The target is peptide-methionine (R)-S-oxide reductase from Digenea, possibly a single domain of it.

Target sequence: MNVLQLVKQMDTLSPRIQALLKESNCLRCKEDTNNDSPFSRDSLKARLSDLEFRVTQNKETEKPFSGKYVNEKSPGIYKCVVCSSKLFSSEAKFYCSCGWPAFNSPIECNSLILSIDLSSGEVRVEVSCKGCNAHLGHVFDDGPKPTGLRYCINSCALILDSDSSSSSGLNLPTA

Starting minibinder sequence: QLLEIKKFRLKDGNIEYFITTPEGPFRVFVRRLDNGSFRLRVKDPAKDITYDVPAPSEEDLRDLLAN

Predicted complex (target, then binder):
Amino acid sequence: MNVLQLVKQMDTLSPRIQALLKESNCLRCKEDTNNDSPFSRDSLKARLSDLEFRVTQNKETEKPFSGKYVNEKSPGIYKCVVCSSKLFSSEAKFYCSCGWPAFNSPIECNSLILSIDLSSGEVRVEVSCKGCNAHLGHVFDDGPKPTGLRYCINSCALILDSDSSSSSGLNLPTA
Amino acid sequence: QLLEIKKFRLKDGNIEYFITTPEGPFRVFVRRLDNGSFRLRVKDPAKDITYDVPAPSEEDLRDLLAN
């Protein structure tokens, strides 16, 4: 598939996803002078679990319904497992039957990098961490209001920080 | 089908392509990553959109730029 065919396939993406790519690209263009991970692969292999490494560094997907955050309901901030950057608020998390944790928005508009993913034979939009370029998952346009977006994220790419929320608010302990 | 491809080397060693197509001109910025893969930024000036496209191998890059 050449770039002309690729651009024609982009027309199959919904207007919501196209608008999201346009907004993200503007932010990325200003800051995208070095998008490689600041960490060596050897150092990451030494500290990440095998699954964390394969998902975040080799762009694999964890098995559906296997992840620790699929049914997680505790309040807090979901951070990148690699660089600890804040990625999603628990307030944006919603339940869906897709088999992975899902969010309707990032915590901040510049927390993520969006990229075209052609690996499945259909066009998808990959979601990566802005801080370290770790692979997180994909974004779809079939999410709930208010955004209509579904950020479908691998649990092993995330660490839930409930203490961050507790230090700033009235969170109750959860099991 | 791509009609004409002009290749330009940038000051930082990355490459920019200007590609003439029946649908209009495209600009493609290519950056090689440390692992030998590529990241492409495909700019479609007709839509004012830039796509960030991975090419895992040189073959994938060549296919994206093929006629």
């Amino acid at each position: 598939m050449n770039v002309l065919q690729l651009v024609k396939q982009m027309d199959t993406l919904s207007p919501r996803i196209q608008a999201l790519l346009k907004e993200s690209n503007c932010l990325r263009c200003k800051e995208d002078t070095n998008n490689d991970s600041p960490f060596s692969r050897d150092s990451l292999k030494a500290r990440l679990s095998d699954l964390e490494f394969r998902v975040t560094q080799n762009k694999e997907t964890e098995k559906p319904f296997s992840g620790k955050y699929v049914n997680e309901k505790s309040p807090g901030i979901y951070k990148c497992v690699v660089c600890s950057s804040k990625l999603f608020s628990s307030e944006a998390k919603f339940y869906c039957s897709c088999g992975w944790p899902a969010f309707n928005s990032p915590i901040e508009c510049n927390s993520l990098i969006l990229s075209i993913d052609l690996s499945s034979g259909e066009v998808r939009v990959e979601v990566s961490c802005k801080g370290c370029n770790a692979h997180l998952g994909h974004v779809f346009d079939d999410g709930p209001k208010p955004t209509g977006l579904r950020y479908c994220i691998n649990s092993c790419a995330l660490i839930l920080d409930s203490d961050s929320s507790s230090s700033s608010g009235l969170n109750l302990p959860t099991a | 089908q791509l009609l004409e491809i002009k290749k330009f080397r940038l000051k930082d060693g990355n490459i920019e392509y200007f590609i003439t197509t029946p649908e209009g001109p495209f600009r493609v910025f290519v950056r090689r990553l440390d692992n030998g893969s590529f990241r492409l930024r495909v700019k479609d000036p007709a839509k004012d959109i830039t796509y960030d496209v991975p090419a895992p191998s040189e073959e994938d890059l060549r296919d994206l730029l093929a006629n």

Every structure and outcome described here is a computed prediction, and none rests on a binding measurement.

## Mutant 1: Y51F

The Y51F variant's predicted affinity for the target decreases. The replacement removes the hydroxyl from Tyr51, in the binder's fifth strand, and keeps the aromatic ring. Neither design has a reliable placement on the target, so the loss cannot be traced to a contact. The starting design remains the running best.

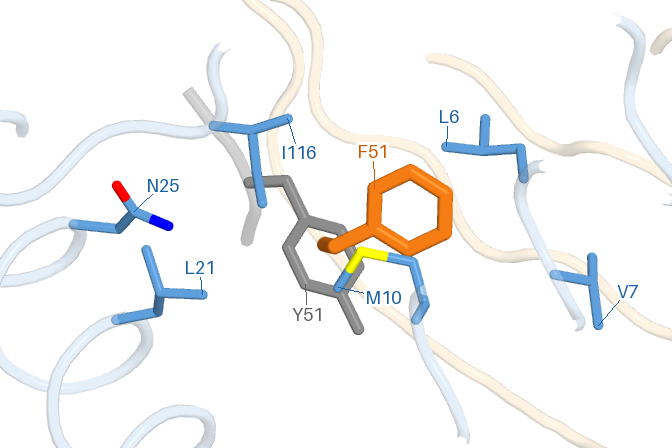
Y51F is shown with target Leu6, Val7, Met10, Leu21, Asn25 and Ile116, with the old side chain in gray, the new one in orange and target residues in blue. Here and below, any dashes link polar atoms that lie close in one sampled model; the description keeps to bonds found in a majority of the models.

## Mutant 2: Q1N/Y51R

Should Q1N/Y51R be adopted, the target is expected to be held more weakly. The binder's first side chain becomes shorter, and the ring at position 51 gives way to a flexible, positively charged group. The binding mode stays uncertain, and the two effects cannot be separated. Both replacements are dropped.

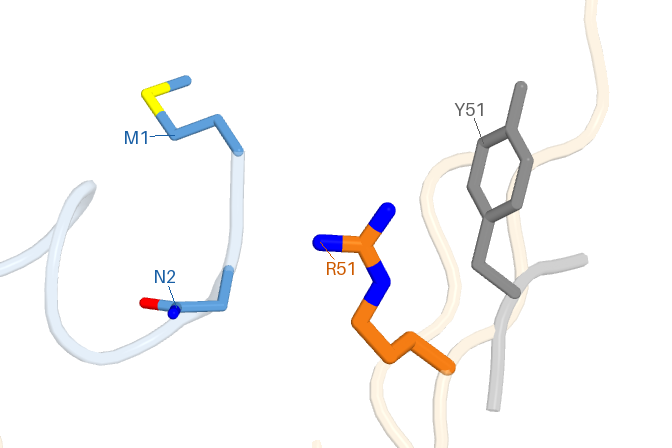
Y51R is shown with target Met1 and Asn2, with the old binder superimposed on the new pose.

## Mutant 3: D48E/V53A

The prediction for D48E/V53A is a probable impairment of binding. D48E lengthens an acidic side chain in a binder loop, while V53A trims a branched one in the fifth strand. Alanine offers less nonpolar surface and suits strands less well than valine, but there is no dependable model of the complex, and neither replacement can be singled out. The running best is unchanged.

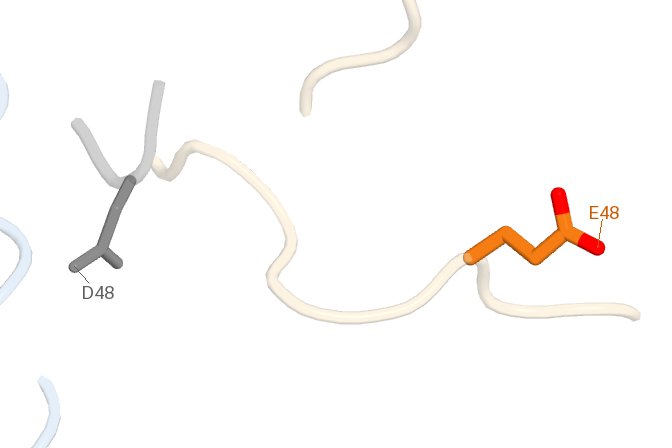
D48E is shown with the old binder superimposed on the new pose and no target residue near enough to draw.

## Mutant 4: D48A

If D48A is introduced into the binder, predicted binding stays about the same. Removing the loop's carboxylate leaves the placement unresolved, which suggests that this charge is not the main obstacle to docking. Asp48 is retained.

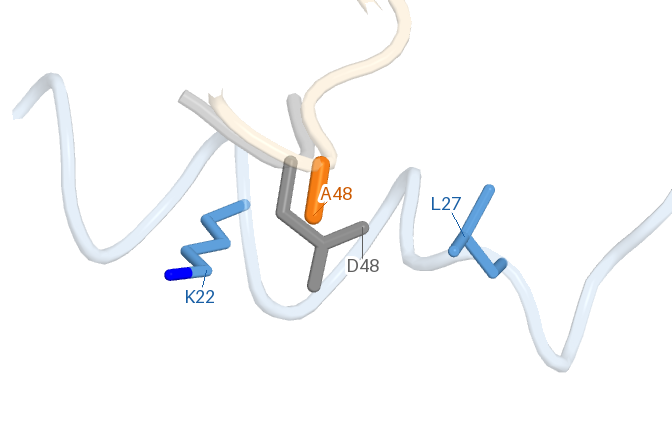
D48A is shown with target Lys22 and Leu27.

## Mutant 5: R41F

The R41F variant's computed affinity rises sharply. A long, charged side chain in the binder's fourth strand becomes a hydrophobic ring, and the binder now takes up a defined position on the target. Phe41 itself makes no consistent target contact in this model, so direct contacts do not explain the gain. The ring may stabilize the sheet, or the arginine may have been costly to bring near the target. R41F becomes the running best.

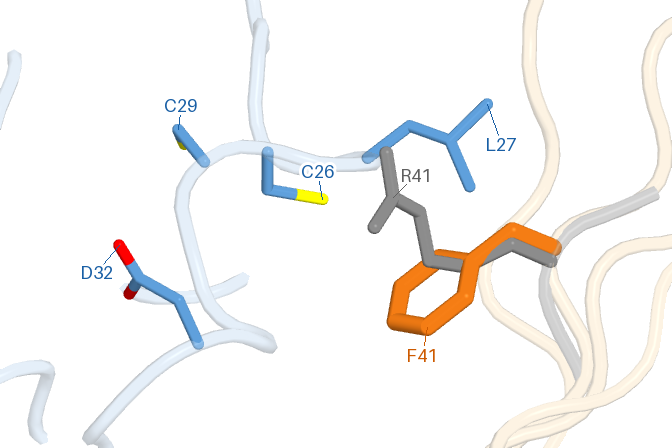
R41F is shown with target Cys26, Leu27, Cys29 and Asp32.

## Mutant 6: L33K

Should L33K be adopted, the target is predicted to be held about as tightly. Leu33, in the binder's third strand, rests against target Asp36, and lysine turns that contact into a salt bridge. Elsewhere, binder Leu2 loses its packing against target Val3, and binder Leu64 against target Leu6. These losses may offset the charge pairing, or the salt bridge may be worth little in competition with water. L33K is not kept.

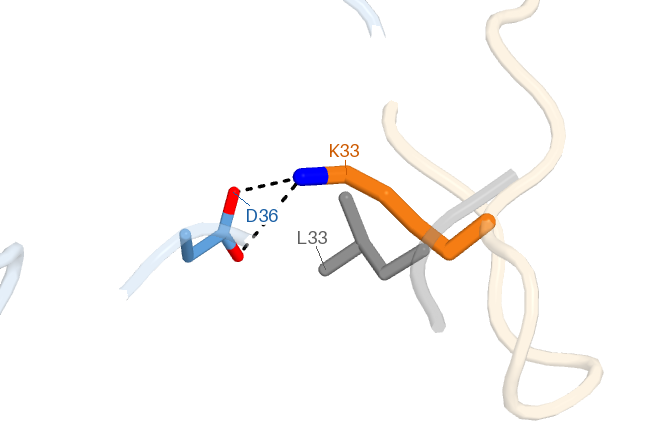
L33K is shown with target Asp36.

## Mutant 7: D34K

For D34K, the predicted effect on binding is a probable wash. It reverses the charge at a binder loop position where neither side chain holds a lasting target contact, which plausibly explains the tolerance. Binder Arg31 gains packing against target Thr33, while binder Glu23 slips off target Leu4. The running best stays as it is.

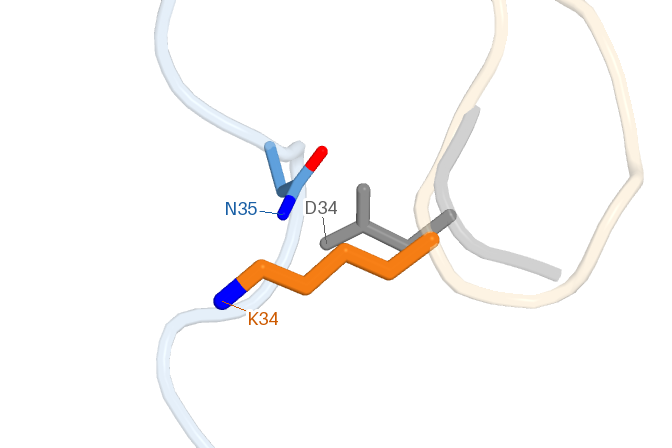
D34K is shown with target Asn35.

## Mutant 8: L64A

If L64A is introduced, modelled binding weakens severely. Leu64, in the binder's helix, forms a backbone-to-backbone hydrogen bond with target Val3 and packs against target Leu6. With alanine, the binder no longer docks reliably.

Alanine has the same backbone groups, so the leucine side chain is probably what matters. Because L33K loses the Leu6 contact at no net cost, the leucine may also serve to hold this end of the binder in shape. Leu64 is retained.

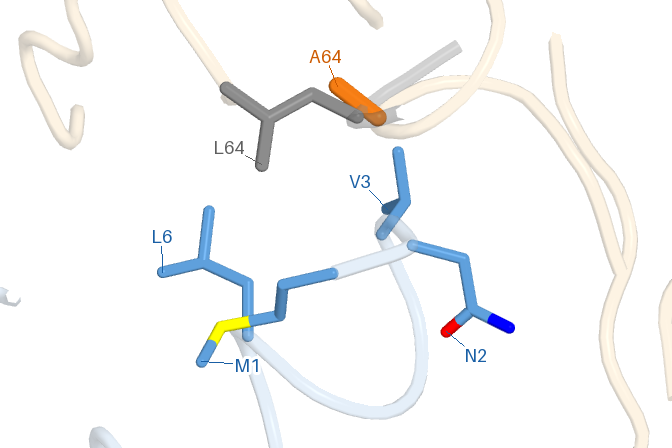
L64A is shown with target Met1, Asn2, Val3 and Leu6.

## Mutant 9: R31Q

The R31Q variant's affinity is predicted to fall. Arg31, in the binder's third strand, hydrogen-bonds to the backbone of target Asn34, whereas the shorter, neutral glutamine finds no stable partner. Binder Leu2, Leu33 and Ile49 also lose their packing against target Val3, Asp36 and Gln18, respectively, although binder Tyr51 gains contact with target Val7. Arginine's reach may help seat the sheet against this target loop. Arg31 is retained.

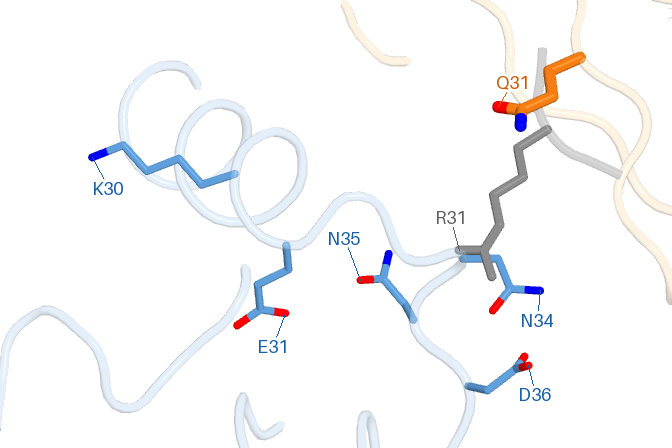
R31Q is shown with target Lys30, Glu31, Asn34, Asn35 and Asp36.

## Mutant 10: L64P

Should L64P be adopted, the target is expected to be held far more weakly. The binder again has no well-defined placement, and the contacts of Leu64 with target Val3 and Leu6 can no longer be identified. Proline lacks a backbone NH and tends to disrupt helices. However, helix-friendly alanine also fares badly, so loss of the leucine side chain is the likelier shared cause. L64P is discarded.

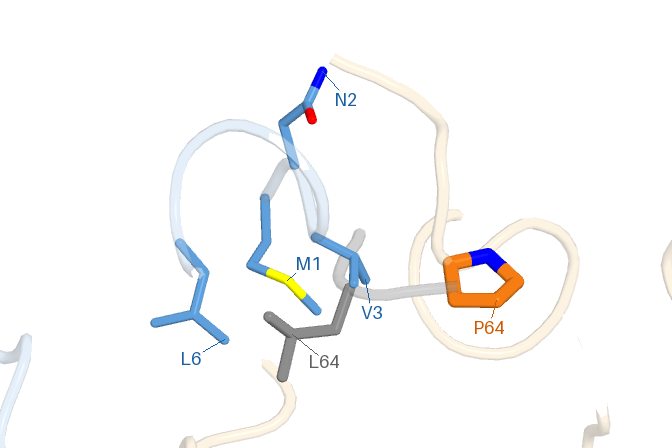
L64P is shown with target Met1, Asn2, Val3 and Leu6.

## Mutant 11: D52E

The prediction for D52E is a probable impairment, and a large one. Asp52, in the binder's fifth strand, packs against target Ser115 and forms a backbone-to-backbone hydrogen bond with Ile116 of the same target strand. Glu52 keeps neither interaction and only grazes target Asn25, Arg28, Cys29 and Ile116. Binder Asp48 also loses contact with target Lys22. Carrying the negative charge one methylene farther out may be incompatible with this strand pairing. The running best is still R41F.

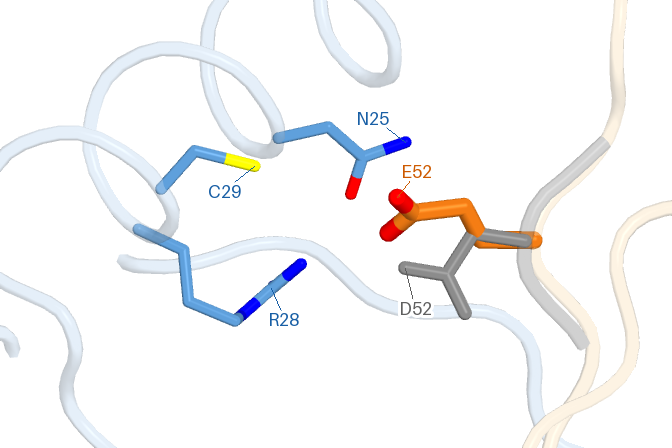
D52E is shown with target Asn25, Arg28 and Cys29, with the old binder superimposed on the new pose.

## Mutant 12: L2I/D52Q

If L2I/D52Q is introduced, predicted binding improves. Near the binder's N terminus, Leu2 packs against target Asn2 and Val3, whereas Ile2 only brushes Asn2 and Leu4. Gln52 gives up the Ser115 contact but preserves the backbone hydrogen bond to target Ile116. Binder Val28 and Phe29 gain packing against target Val3 and Lys30, respectively, while binder Glu23 and Leu64 lose theirs against target Leu4 and Leu6.

Glutamine is about as long as glutamate, so length alone is unlikely to explain the D52E result, and a neutral amide may be easier to accommodate at that reach. Neither replacement is tested alone, so the gain belongs to the pair. Both join R41F in the running best.

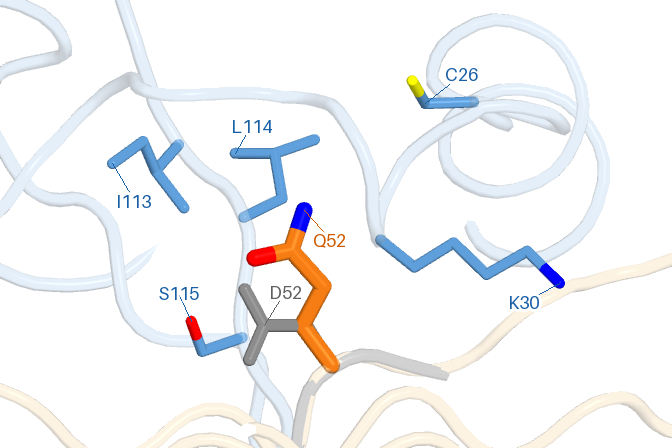
D52Q is shown with target Cys26, Lys30, Ile113, Leu114 and Ser115.

## Mutant 13: F26M

The F26M variant's computed affinity increases. Phe26, in the binder's third strand, lies against Leu4 and Val7 of the target's N-terminal helix. Met26 keeps the Leu4 contact and exchanges Val7 for Val3. A flexible nonpolar chain may fit among these branched side chains better than a rigid ring does. F26M is carried into the running best.

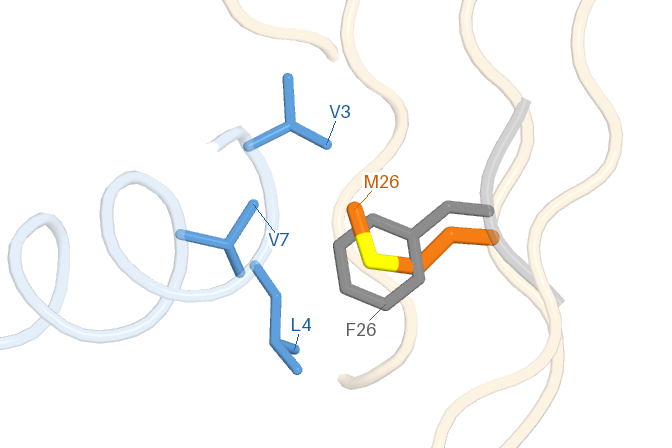
F26M is shown with target Val3, Leu4 and Val7.

## Mutant 14: D34K/R62L

Should D34K/R62L be adopted, the target is predicted to be held about equally tightly. Binder Asp34 only skims target Asn35, whereas Lys34 packs against target Asp36 and hydrogen-bonds to it through the backbone. Position 62, in the binder's helix, has no persistent target contact as either arginine or leucine. The added loop contacts bring no net gain, consistent with the earlier result for D34K alone. Neither replacement is kept.

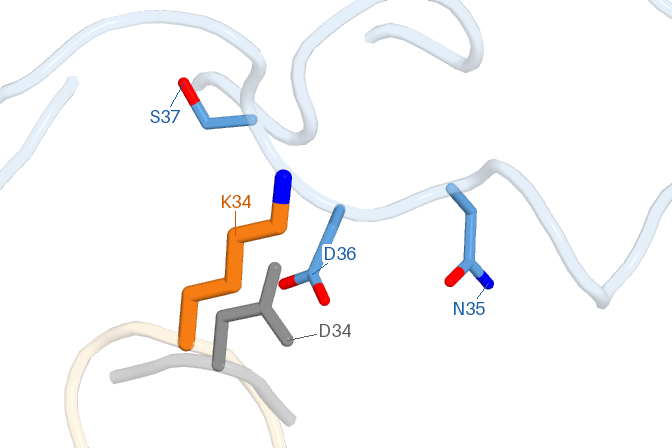
D34K is shown with target Asn35, Asp36 and Ser37.

## Mutant 15: D63R

For D63R, the predicted result is a probable wash. This position in the binder's helix makes only glancing contact with target Met1 and Asn2 before and after the replacement, which may be why its charge matters little. Binder Lys47 gains a hydrogen bond to target Gln18 without changing the outcome. Asp63 is retained.

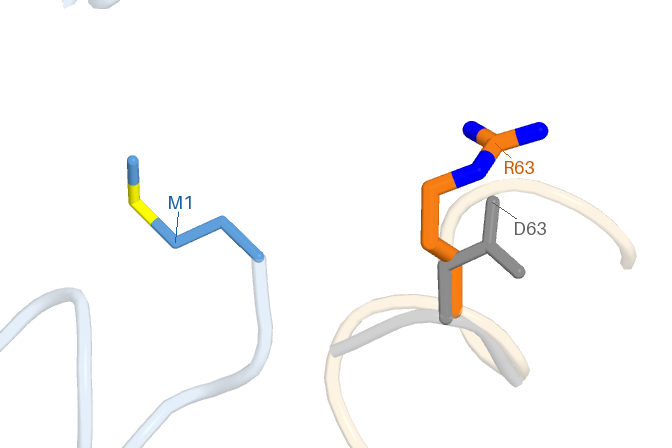
D63R is shown with target Met1.

## Final design and target preferences

The best design overall carries L2I/F26M/R41F/D52Q. It is predicted to bind far better than the starting design, and its interface is modelled with confidence.

Final sequence: QILEIKKFRLKDGNIEYFITTPEGPMRVFVRRLDNGSFRLFVKDPAKDITYQVPAPSEEDLRDLLAN

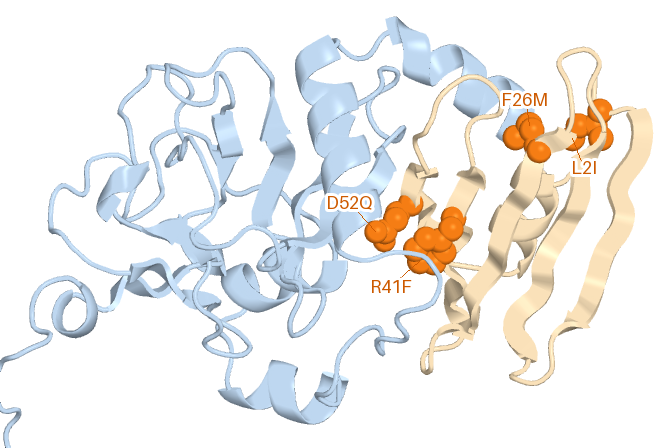
The whole final complex is shown with the target in pale blue, the binder in pale orange and the side chains that differ from the start as orange spheres.

The predictions favor nonpolar coverage of the target's N-terminal helix. Binder Met26, Val28 and Val42 meet target Val3, and Met26 also covers Leu4. Binder Tyr51 packs against target Val7, Met10, Leu21 and Ile116, with binder Val53 against Leu6 and Ile116, and binder Ile49 against Gln18, Leu21 and Lys22. Phenylalanine is strongly preferred to arginine at binder position 41, where it lies against target Cys29 and Lys30 in the final model.

Backbone hydrogen bonds appear to anchor this arrangement, from binder Gln52 to target Ile116 and from binder Leu64 to target Val3. Position 52 accepts aspartate or, alongside Ile2, glutamine, while position 64 favors leucine.

Polar side chains complete the modelled interface. Binder Glu23 and Lys47 form salt bridges with target Lys8 and Asp11, respectively, and binder Arg39 hydrogen-bonds to target Ser115 and Asn133. Binder Arg31, which ends up against target Thr33, is preferred to glutamine. Binder Arg27 sits near the like charge of target Lys30, a possible liability that remains untested.

The predictions argue most strongly against glutamate at binder position 52 and alanine or proline at 64. They also favor keeping Tyr51, although that evidence comes from designs with uncertain placement. Adding positive charge at 33, 34 or 63 offers no predicted benefit.